# Substitutions in a minibinder against the WbuC cupin domain

The target is a bacterial cupin fold metalloprotein, WbuC, or possibly one domain of it: MLRIDNQIVEKLYLEAKHSPRKRSHYLLHKSHQDKVQRLLIGFVRGSFVEPHCHELPHQWESFFILEGNLKLTILDENNNIKSTEIIGLGTSIFAVEIQPNEIHSLECLSERALLLEIKEGPFDPSFAKKLI

The starting design is a 92-residue minibinder: SPDERAARELLRKLDAVLEEAREAAKSGGDYEKFKRQVLALLDEYDQNKGGFDSPSLREIALKFFLIDEALVKAFPSPDERQAIRNLVADLR

This is the structural model for those sequences.
């Protein structure tokens, strides 16, 4: 049994703080071949995940916000904003599911935020996220 | 073009690191050196990716994941393996 505890989470935030991207990842699955891929993402304030999507028809992503707040932006193919929402603690939106080809970005608004990302495997490295 | 040159240069550096990582999977290597190299290439990628075309972006991402695969074989300790995988996970 793996416990996801304060040691893992505080290490994730420390790594995020010292990262140029202001975020850090912890993969819970063993390989790209796993059918259910899960990872934790620790963010610190100002981390910005650029607009992107996932191209393959099975590449949905569920985001569960475990701590803090993120600004989620949905965009169209011309990079125009379709919607903007604040998600996470203290909001009515604690989870979202991003559909294949749905263009989105994330920004960390709180001092720190913790996200659980769930996606369908296998991961094909030739079809990593598509930047806009 | 400058963007095409930047992509080719990054791909050349990634190929060099990939070759070194595959050799380290056979004969061992310096984990901290590889970590610094991967972080530097990720930074170079971040600074330049806005100018790269889609084929270049795909090829660059693939090479990062190939390097990850080789480094996981080279450094099988649970902590090292997790740290290497975490470095490139942002590109998924």
């Amino acid at each position: 049994m793996l416990r996801i505890d304060n040691q893992i989470v505080e290490k994730l935030y420390l790594e995020a703080k010292h990262s140029p991207r202001k975020r850090s990842h912890y993969l819970l699955h063993k390989s790209h071949q796993d059918k259910v891929q899960r990872l934790l993402i620790g963010f610190v304030r100002g981390s910005f995940v650029e607009p992107h999507c996932h191209e393959l028809p099975h590449q949905w992503e569920s985001f569960f916000i475990l701590e803090g707040n993120l600004k989620l932006t949905i965009l169209d193919e011309n990079n125009n904003i379709k919607s903007t929402e604040i998600i996470g603690l203290g909001t009515s939106i604690f989870a979202v599911e991003i559909q294949p080809n749905e263009i989105h970005s994330l920004e960390c608004l709180s001092e720190r935020a913790l996200l659980l990302e769930i996606k369908e495997g296998p991961f094909d490295p030739s079809f990593a996220k598509k930047l806009i | 073009s400058p963007d095409e040159r930047a992509a080719r240069e990054l791909l050349r550096k990634l190929d060099a690191v990939l070759e070194e990582a595959r050799e380290a999977a056979k004969s061992g290597g310096d984990y901290e050196k590889f970590k610094r190299q991967v972080l530097a290439l990720l930074d170079e990628y971040d600074q330049n990716k806005g100018g790269f075309d889609s084929p270049s972006l795909r090829e660059i991402a693939l090479k990062f994941f190939l390097i990850d695969e080789a480094l996981v074989k080279a450094f099988p300790s649970p902590d090292e393996r997790q740290a290497i995988r975490n470095l490139v996970a942002d590109l998924r």

Binder helix 4 lies along the target strand carrying R23, H25, Y26 and L27. Helix 3 meets the target loop from F123 to L131, and helix 2 reaches target R21 and E50. All structures here, and all judgments of whether binding grows, shrinks or holds, come from computation rather than measurement.

Each design is built from and compared with the reference, the best design so far. Substitutions are always in the binder.

## S54L

Binder S54, in helix 3, has no steady contact with the target. What does leucine do here?

Predicted binding is about the same, so the reference keeps serine. L54 rests against target K130, but this nonpolar contact appears to add little.

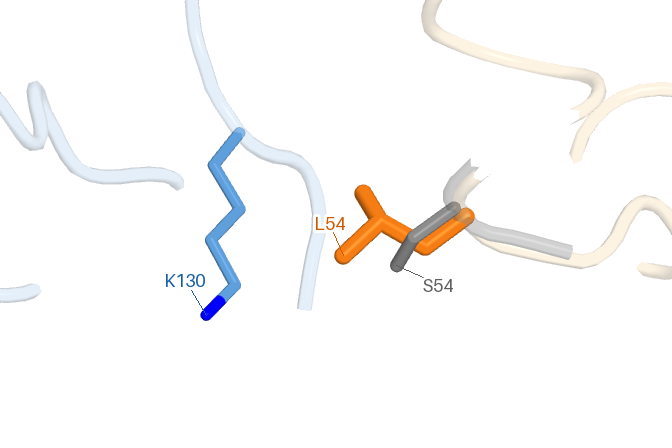
S54L beside target K130, with the old side chain gray, the new one orange and the target residue blue. The close-ups each come from a single predicted structure, whose polar contacts are dashed; the text goes by what most predictions agree on, which may be fewer bonds.

## A89S, D90A and R92F

Binder A89 touches target H25, and D90 forms salt bridges with target R21, R23 and K129. The binder's terminal R92 contacts target Q37, F123 and K129. What if all three change?

Predicted affinity falls. S89 hydrogen-bonds to target H25 and F92 lies against target H32 and F123, but A90 makes no salt bridges. Their loss may outweigh the gains, though this design cannot separate the three effects.

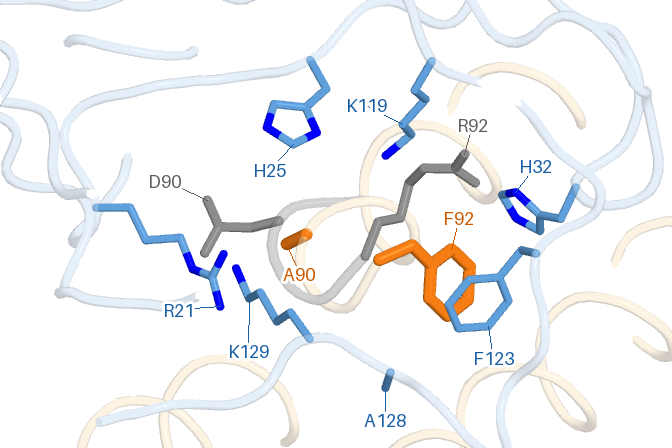
R92F and D90A near target R21, H32, F123 and K129.

## L62A

In helix 3, binder L62 leans on target P125. How does the smaller alanine compare?

The modelled interface holds roughly level, and leucine stays. A62 only grazes the proline, while binder R58 and E69 pick up contacts with target S126 and H32. The leucine's packing may be minor, or offset by these shifts.

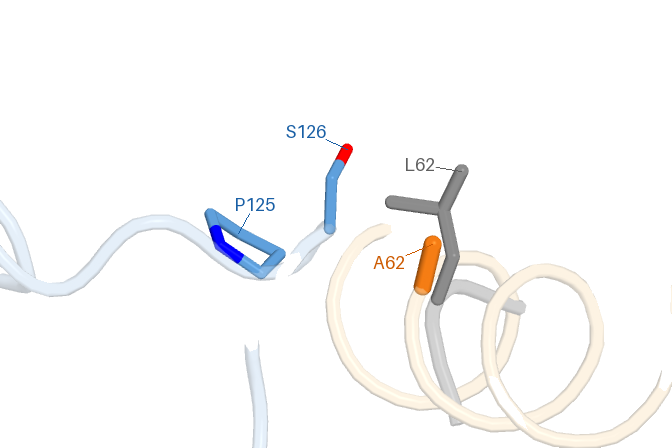
L62A with target P125 and S126.

## D90A

Binder D90, in helix 4, touches target H25 and pairs with target R21, R23 and K129. What happens when it alone becomes alanine?

Predicted binding is much weaker. A90 retains a backbone hydrogen bond to target K129 and touches target R21, but the salt bridges vanish. This cluster of positive charges probably needs a negative partner.

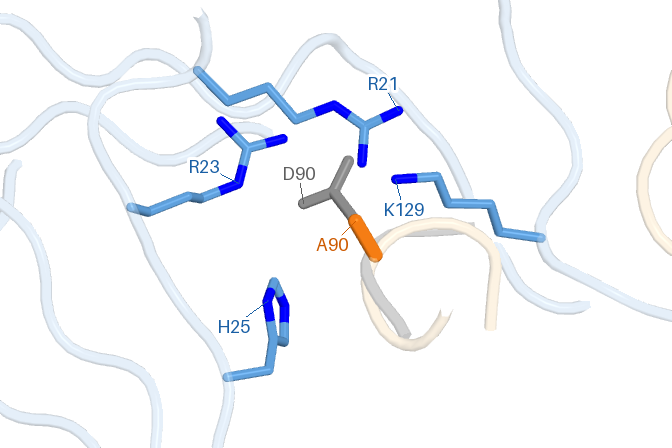
D90A among target R21, R23, H25 and K129.

## Q82R, A89F and D90K

Along helix 4, Q82 contacts target Y26 and the L27 backbone, A89 touches target H25, and D90 faces the positive cluster. How do three larger residues fare?

This design is predicted to bind far worse. It has no reliable modelled placement, so its contacts are unknown. Repulsion between K90 and the cluster is plausible, but either other substitution could contribute.

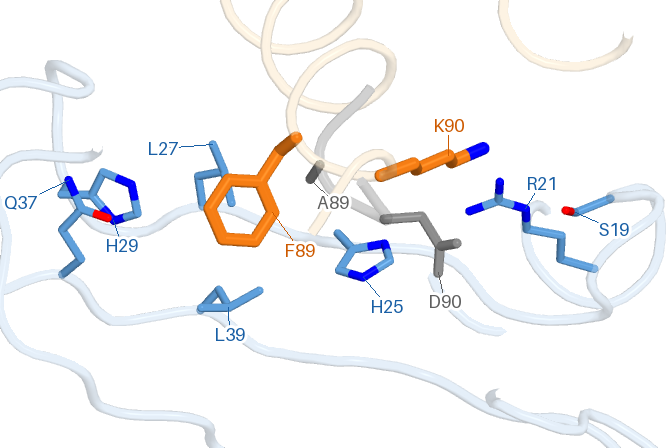
D90K and A89F near target R21, H25 and L27.

## F65R

The ring of binder F65, in helix 3, sits against target F123 and P125. What follows from placing arginine there?

The substitution is expected to reduce affinity sharply, and the binder's position becomes uncertain. A flexible, charged side chain is probably a poor replacement for an aromatic ring on this nonpolar patch.

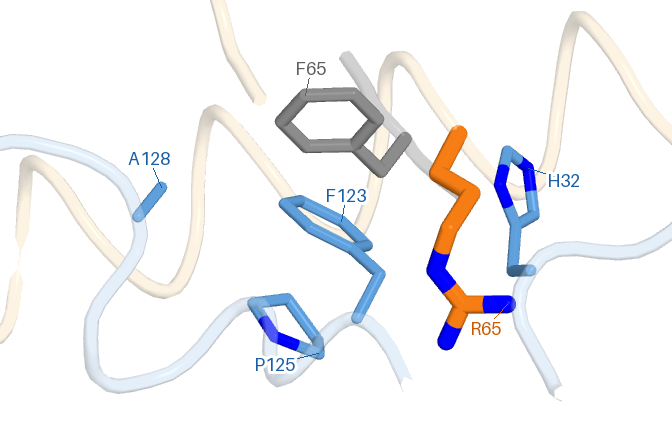
F65R with target H32, F123, P125 and A128.

## K49M

Binder K49, in helix 2, forms a salt bridge with target E50 and touches target L131. How does uncharged methionine compare?

Predicted binding is weaker. M49 still touches the leucine but cannot pair with the glutamate, which suggests that lysine's charge contributes beyond its packing.

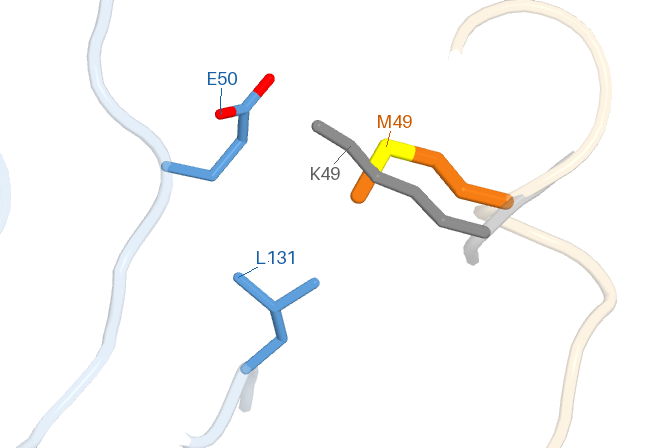
K49M beside target E50 and L131.

## K49V, Q82W and N86F

Binder K49 pairs with target E50, while binder Q82 and N86 hydrogen-bond to the target backbone at L27, and N86 also at H25. What if all three become hydrophobic?

Predicted affinity falls steeply, and no dependable binding geometry emerges. Losing the charge and both amides that hold the strand is a likely cause, although their shares are unknown.

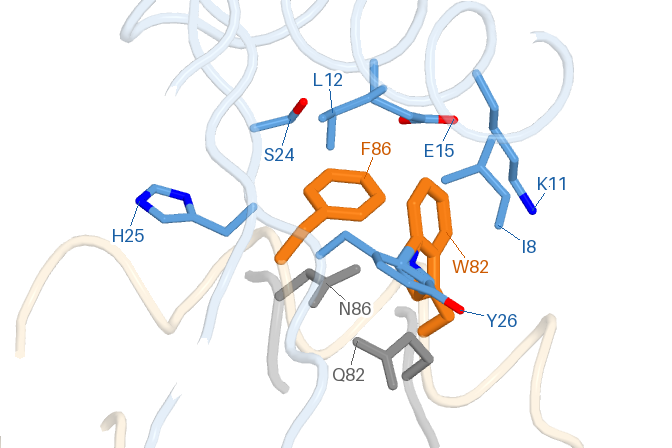
Q82W and N86F near target S24, H25 and Y26.

## R58G

From helix 3, binder R58 pairs with target E55 and lies against target F127. What is the effect of glycine?

The modelled interface deteriorates badly, leaving the binder's placement unresolved. Glycine has no side chain for either contact, and its flexibility may also loosen the helix.

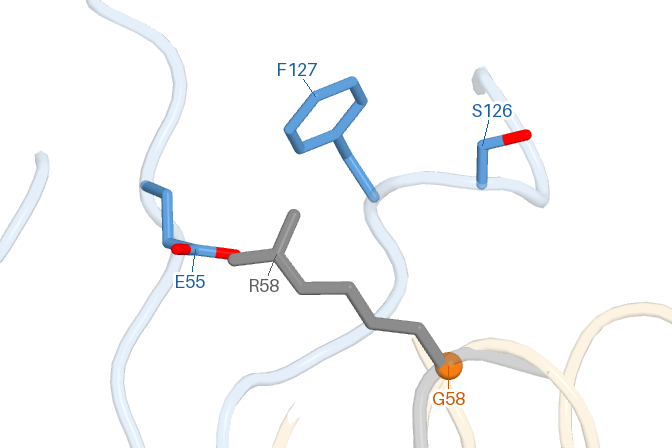
R58G laid onto the earlier design's pose, with target E55, S126 and F127.

## D46Y, N86A and D90Q

Binder D46, in helix 2, pairs with target R21. Binder N86 bonds to the target strand, and D90 engages the positive cluster. What comes of replacing them together?

Predicted binding is far weaker, with no trustworthy structure from which to read contacts. Removing two acids facing positive residues fits the D90A result, but N86A may matter too.

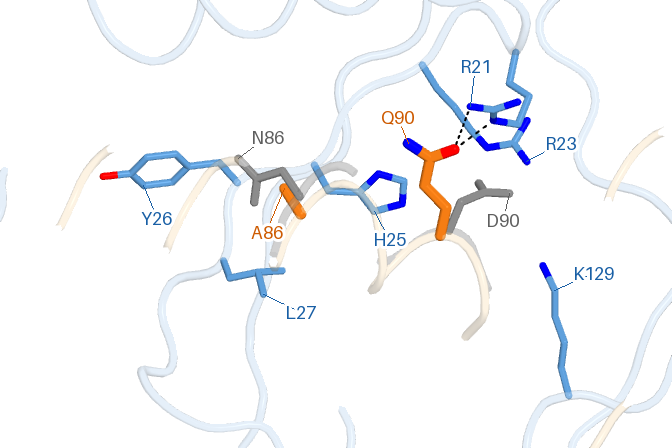
D90Q and N86A with target R21, R23, H25, L27 and K129.

## S54Q

The reference is still the starting design, whose S54 makes no lasting target contact. What does glutamine do here?

Predicted affinity rises, and this design becomes the reference. Q54 touches target K130, as leucine does, and also hydrogen-bonds to the backbone of target L131. That bond probably explains the difference between the two.

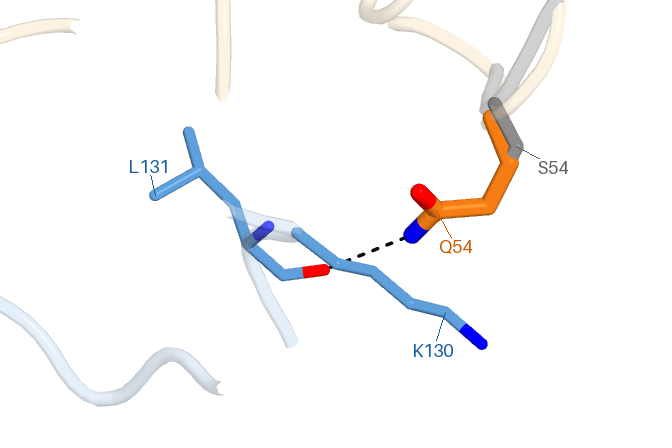
S54Q beside target K130 and L131.

## R92M

Binder R92 hydrogen-bonds to target Q37 and the K129 backbone and touches target F123, while sitting near the like charge of target K119. How does methionine fare?

The design is predicted to bind worse and is set aside. M92 nestles against target H32 and F123 but loses both hydrogen bonds. Those losses may cost more than relieving the charge repulsion saves.

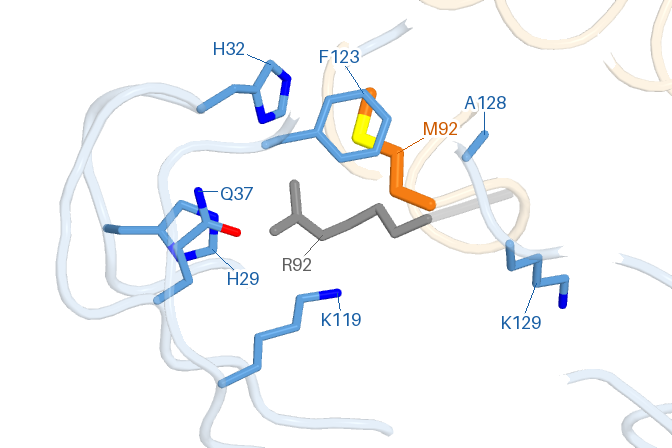
R92M near target H32, Q37, K119, F123 and K129.

## D68E

Binder D68, in helix 3, has no consistent partner on the target. What happens when the acid is one carbon longer?

Predicted binding is stronger, so D68E joins S54Q in the reference. E68 hydrogen-bonds to target H32, which the longer side chain presumably reaches more easily.

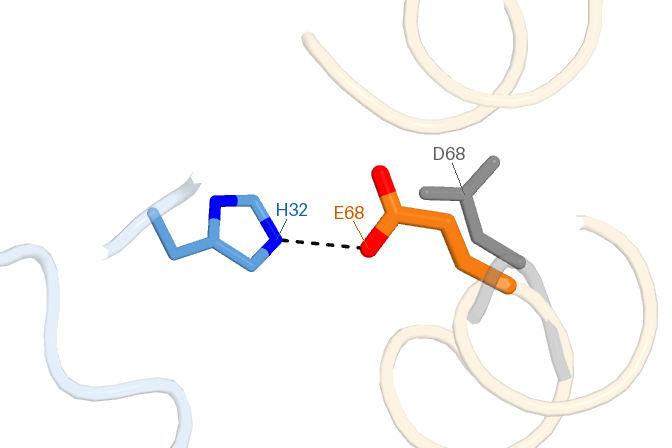
D68E beside target H32.

## R58M

In this reference, binder R58 contacts target E55 and F127 and also hydrogen-bonds to the target's S126 backbone. What does methionine change?

The modelled interface deteriorates. M58 merely brushes the serine, and binder L91 loses its backbone bond to target K129. Together with R58G, this suggests that a long side chain is not enough and that arginine's charged tip matters.

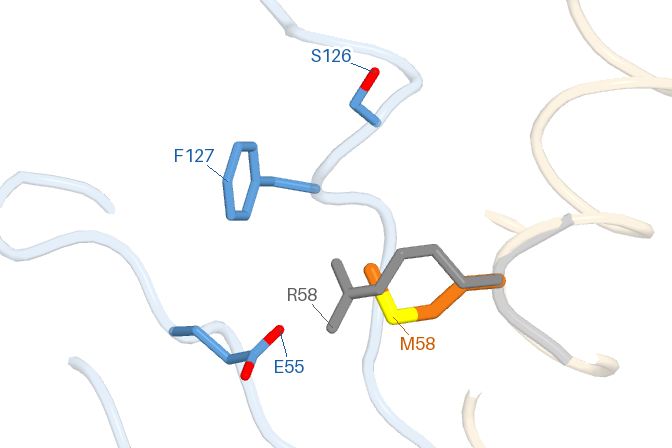
R58M with target E55, S126 and F127.

## Y45M, R58H and L62V

Binder Y45, in helix 2, skims target R21 and L131. Binder R58 pairs with target E55, and L62 touches target P125. What is the joint effect of changing them?

These substitutions are expected to reduce affinity greatly. H58 contacts target S126 but neither E55 nor F127, V62 makes only glancing contact, and M45 has no steady partner. The missing salt bridge fits the other results at position 58, without being isolated here.

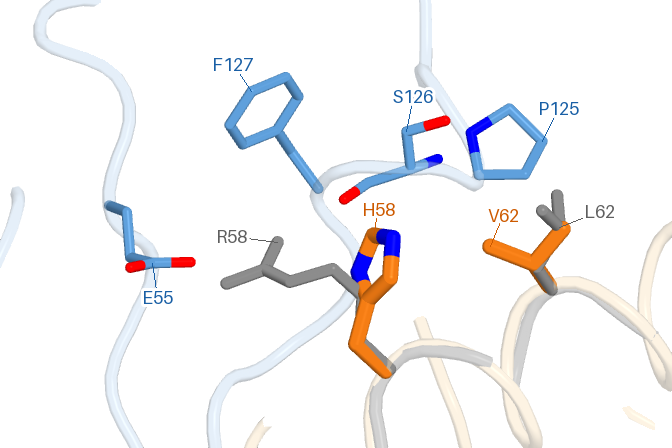
R58H and L62V with target E55, P125, S126 and F127.

## L57R, V88I and R92M

Binder L57, in helix 3, rests on target L131, while V88, in helix 4, has no regular target contact. Binder R92 meets target Q37, F123 and K129. How does this combination fare?

The modelled interface improves, and all three substitutions enter the reference. R57 keeps the packing against target L131 and adds a hydrogen bond to its backbone. M92 touches target F123 and bonds through its own backbone to target H54, while I88 gains no steady contact.

The R57 bond is a plausible contributor, but no substitution can be credited separately. R92M alone lowers predicted affinity in an earlier reference, so here it may be either helpful in context or simply outweighed.

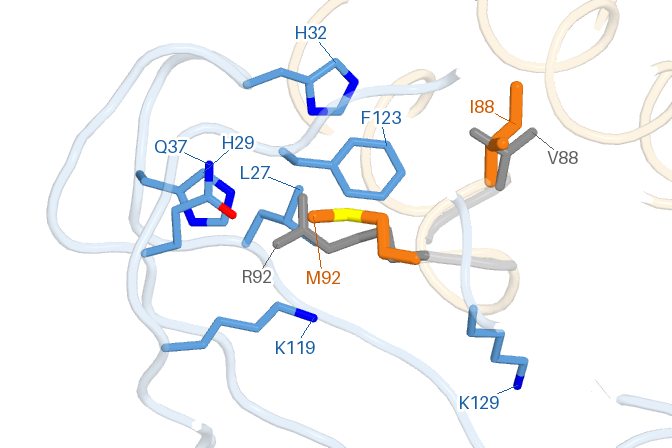
R92M and V88I near target L27, Q37, F123 and K129.

## L42F, L62R and L91A

Binder L42, in helix 2, lightly touches target R21, and L62 lies on target P125. Binder L91, in helix 4, shares a backbone hydrogen bond with target K129. What if these three leucines change?

Predicted affinity falls a long way, and the reference stands. F42 settles against target R21, R62 hardly reaches the proline, and A91 loses the backbone bond, though binder M92 gains one to the same lysine. These contacts do not readily explain so large a drop.

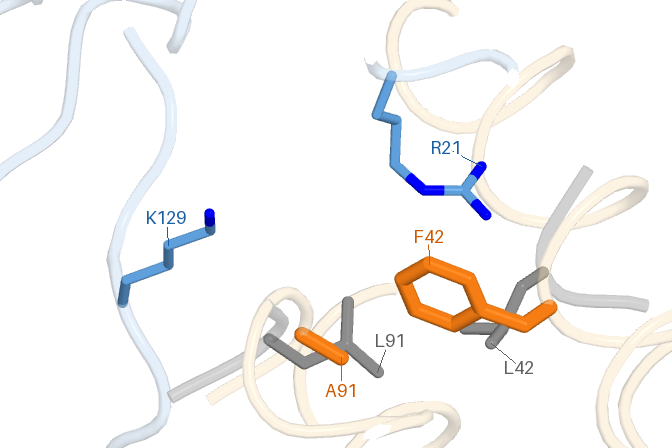
L91A and L42F with target R21 and K129.

## The design with S54Q, L57R, D68E, V88I and R92M

The best design overall is predicted to bind far better than the starting one: SPDERAARELLRKLDAVLEEAREAAKSGGDYEKFKRQVLALLDEYDQNKGGFDQPSRREIALKFFLIEEALVKAFPSPDERQAIRNLIADLM

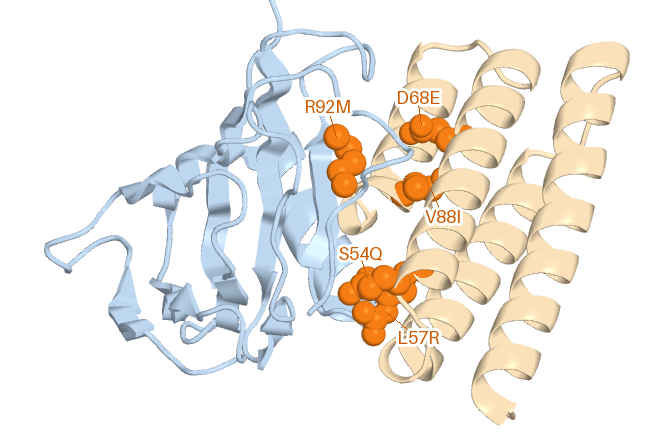
The whole final complex, with the target pale blue, the binder pale orange and side chains that differ from the start as orange spheres.

## What this target wants from a binder

The predictions favor matched charges around an aromatic contact. Binder position 90 calls for an acid facing target R23 and K129, position 58 for arginine facing target E55, and position 49 for lysine facing target E50. Binder F65 supplies the ring against target F123 and P125. The amides of binder Q82 and N86 hold the target strand, and binder D46 pairs with target R21, although these three are changed only in combinations.

Predicted gains accompany long polar side chains on helix 3 that add hydrogen bonds: Q54 to the target's L131 backbone, E68 to target H32 and, less certainly, R57 to that same backbone. Binder position 62 tolerates alanine, and the evidence for methionine at 92 is mixed.

The predictions argue against neutralizing binder positions 49, 58 or 90, putting arginine at 65, or trading several polar contacts for hydrophobic bulk at once.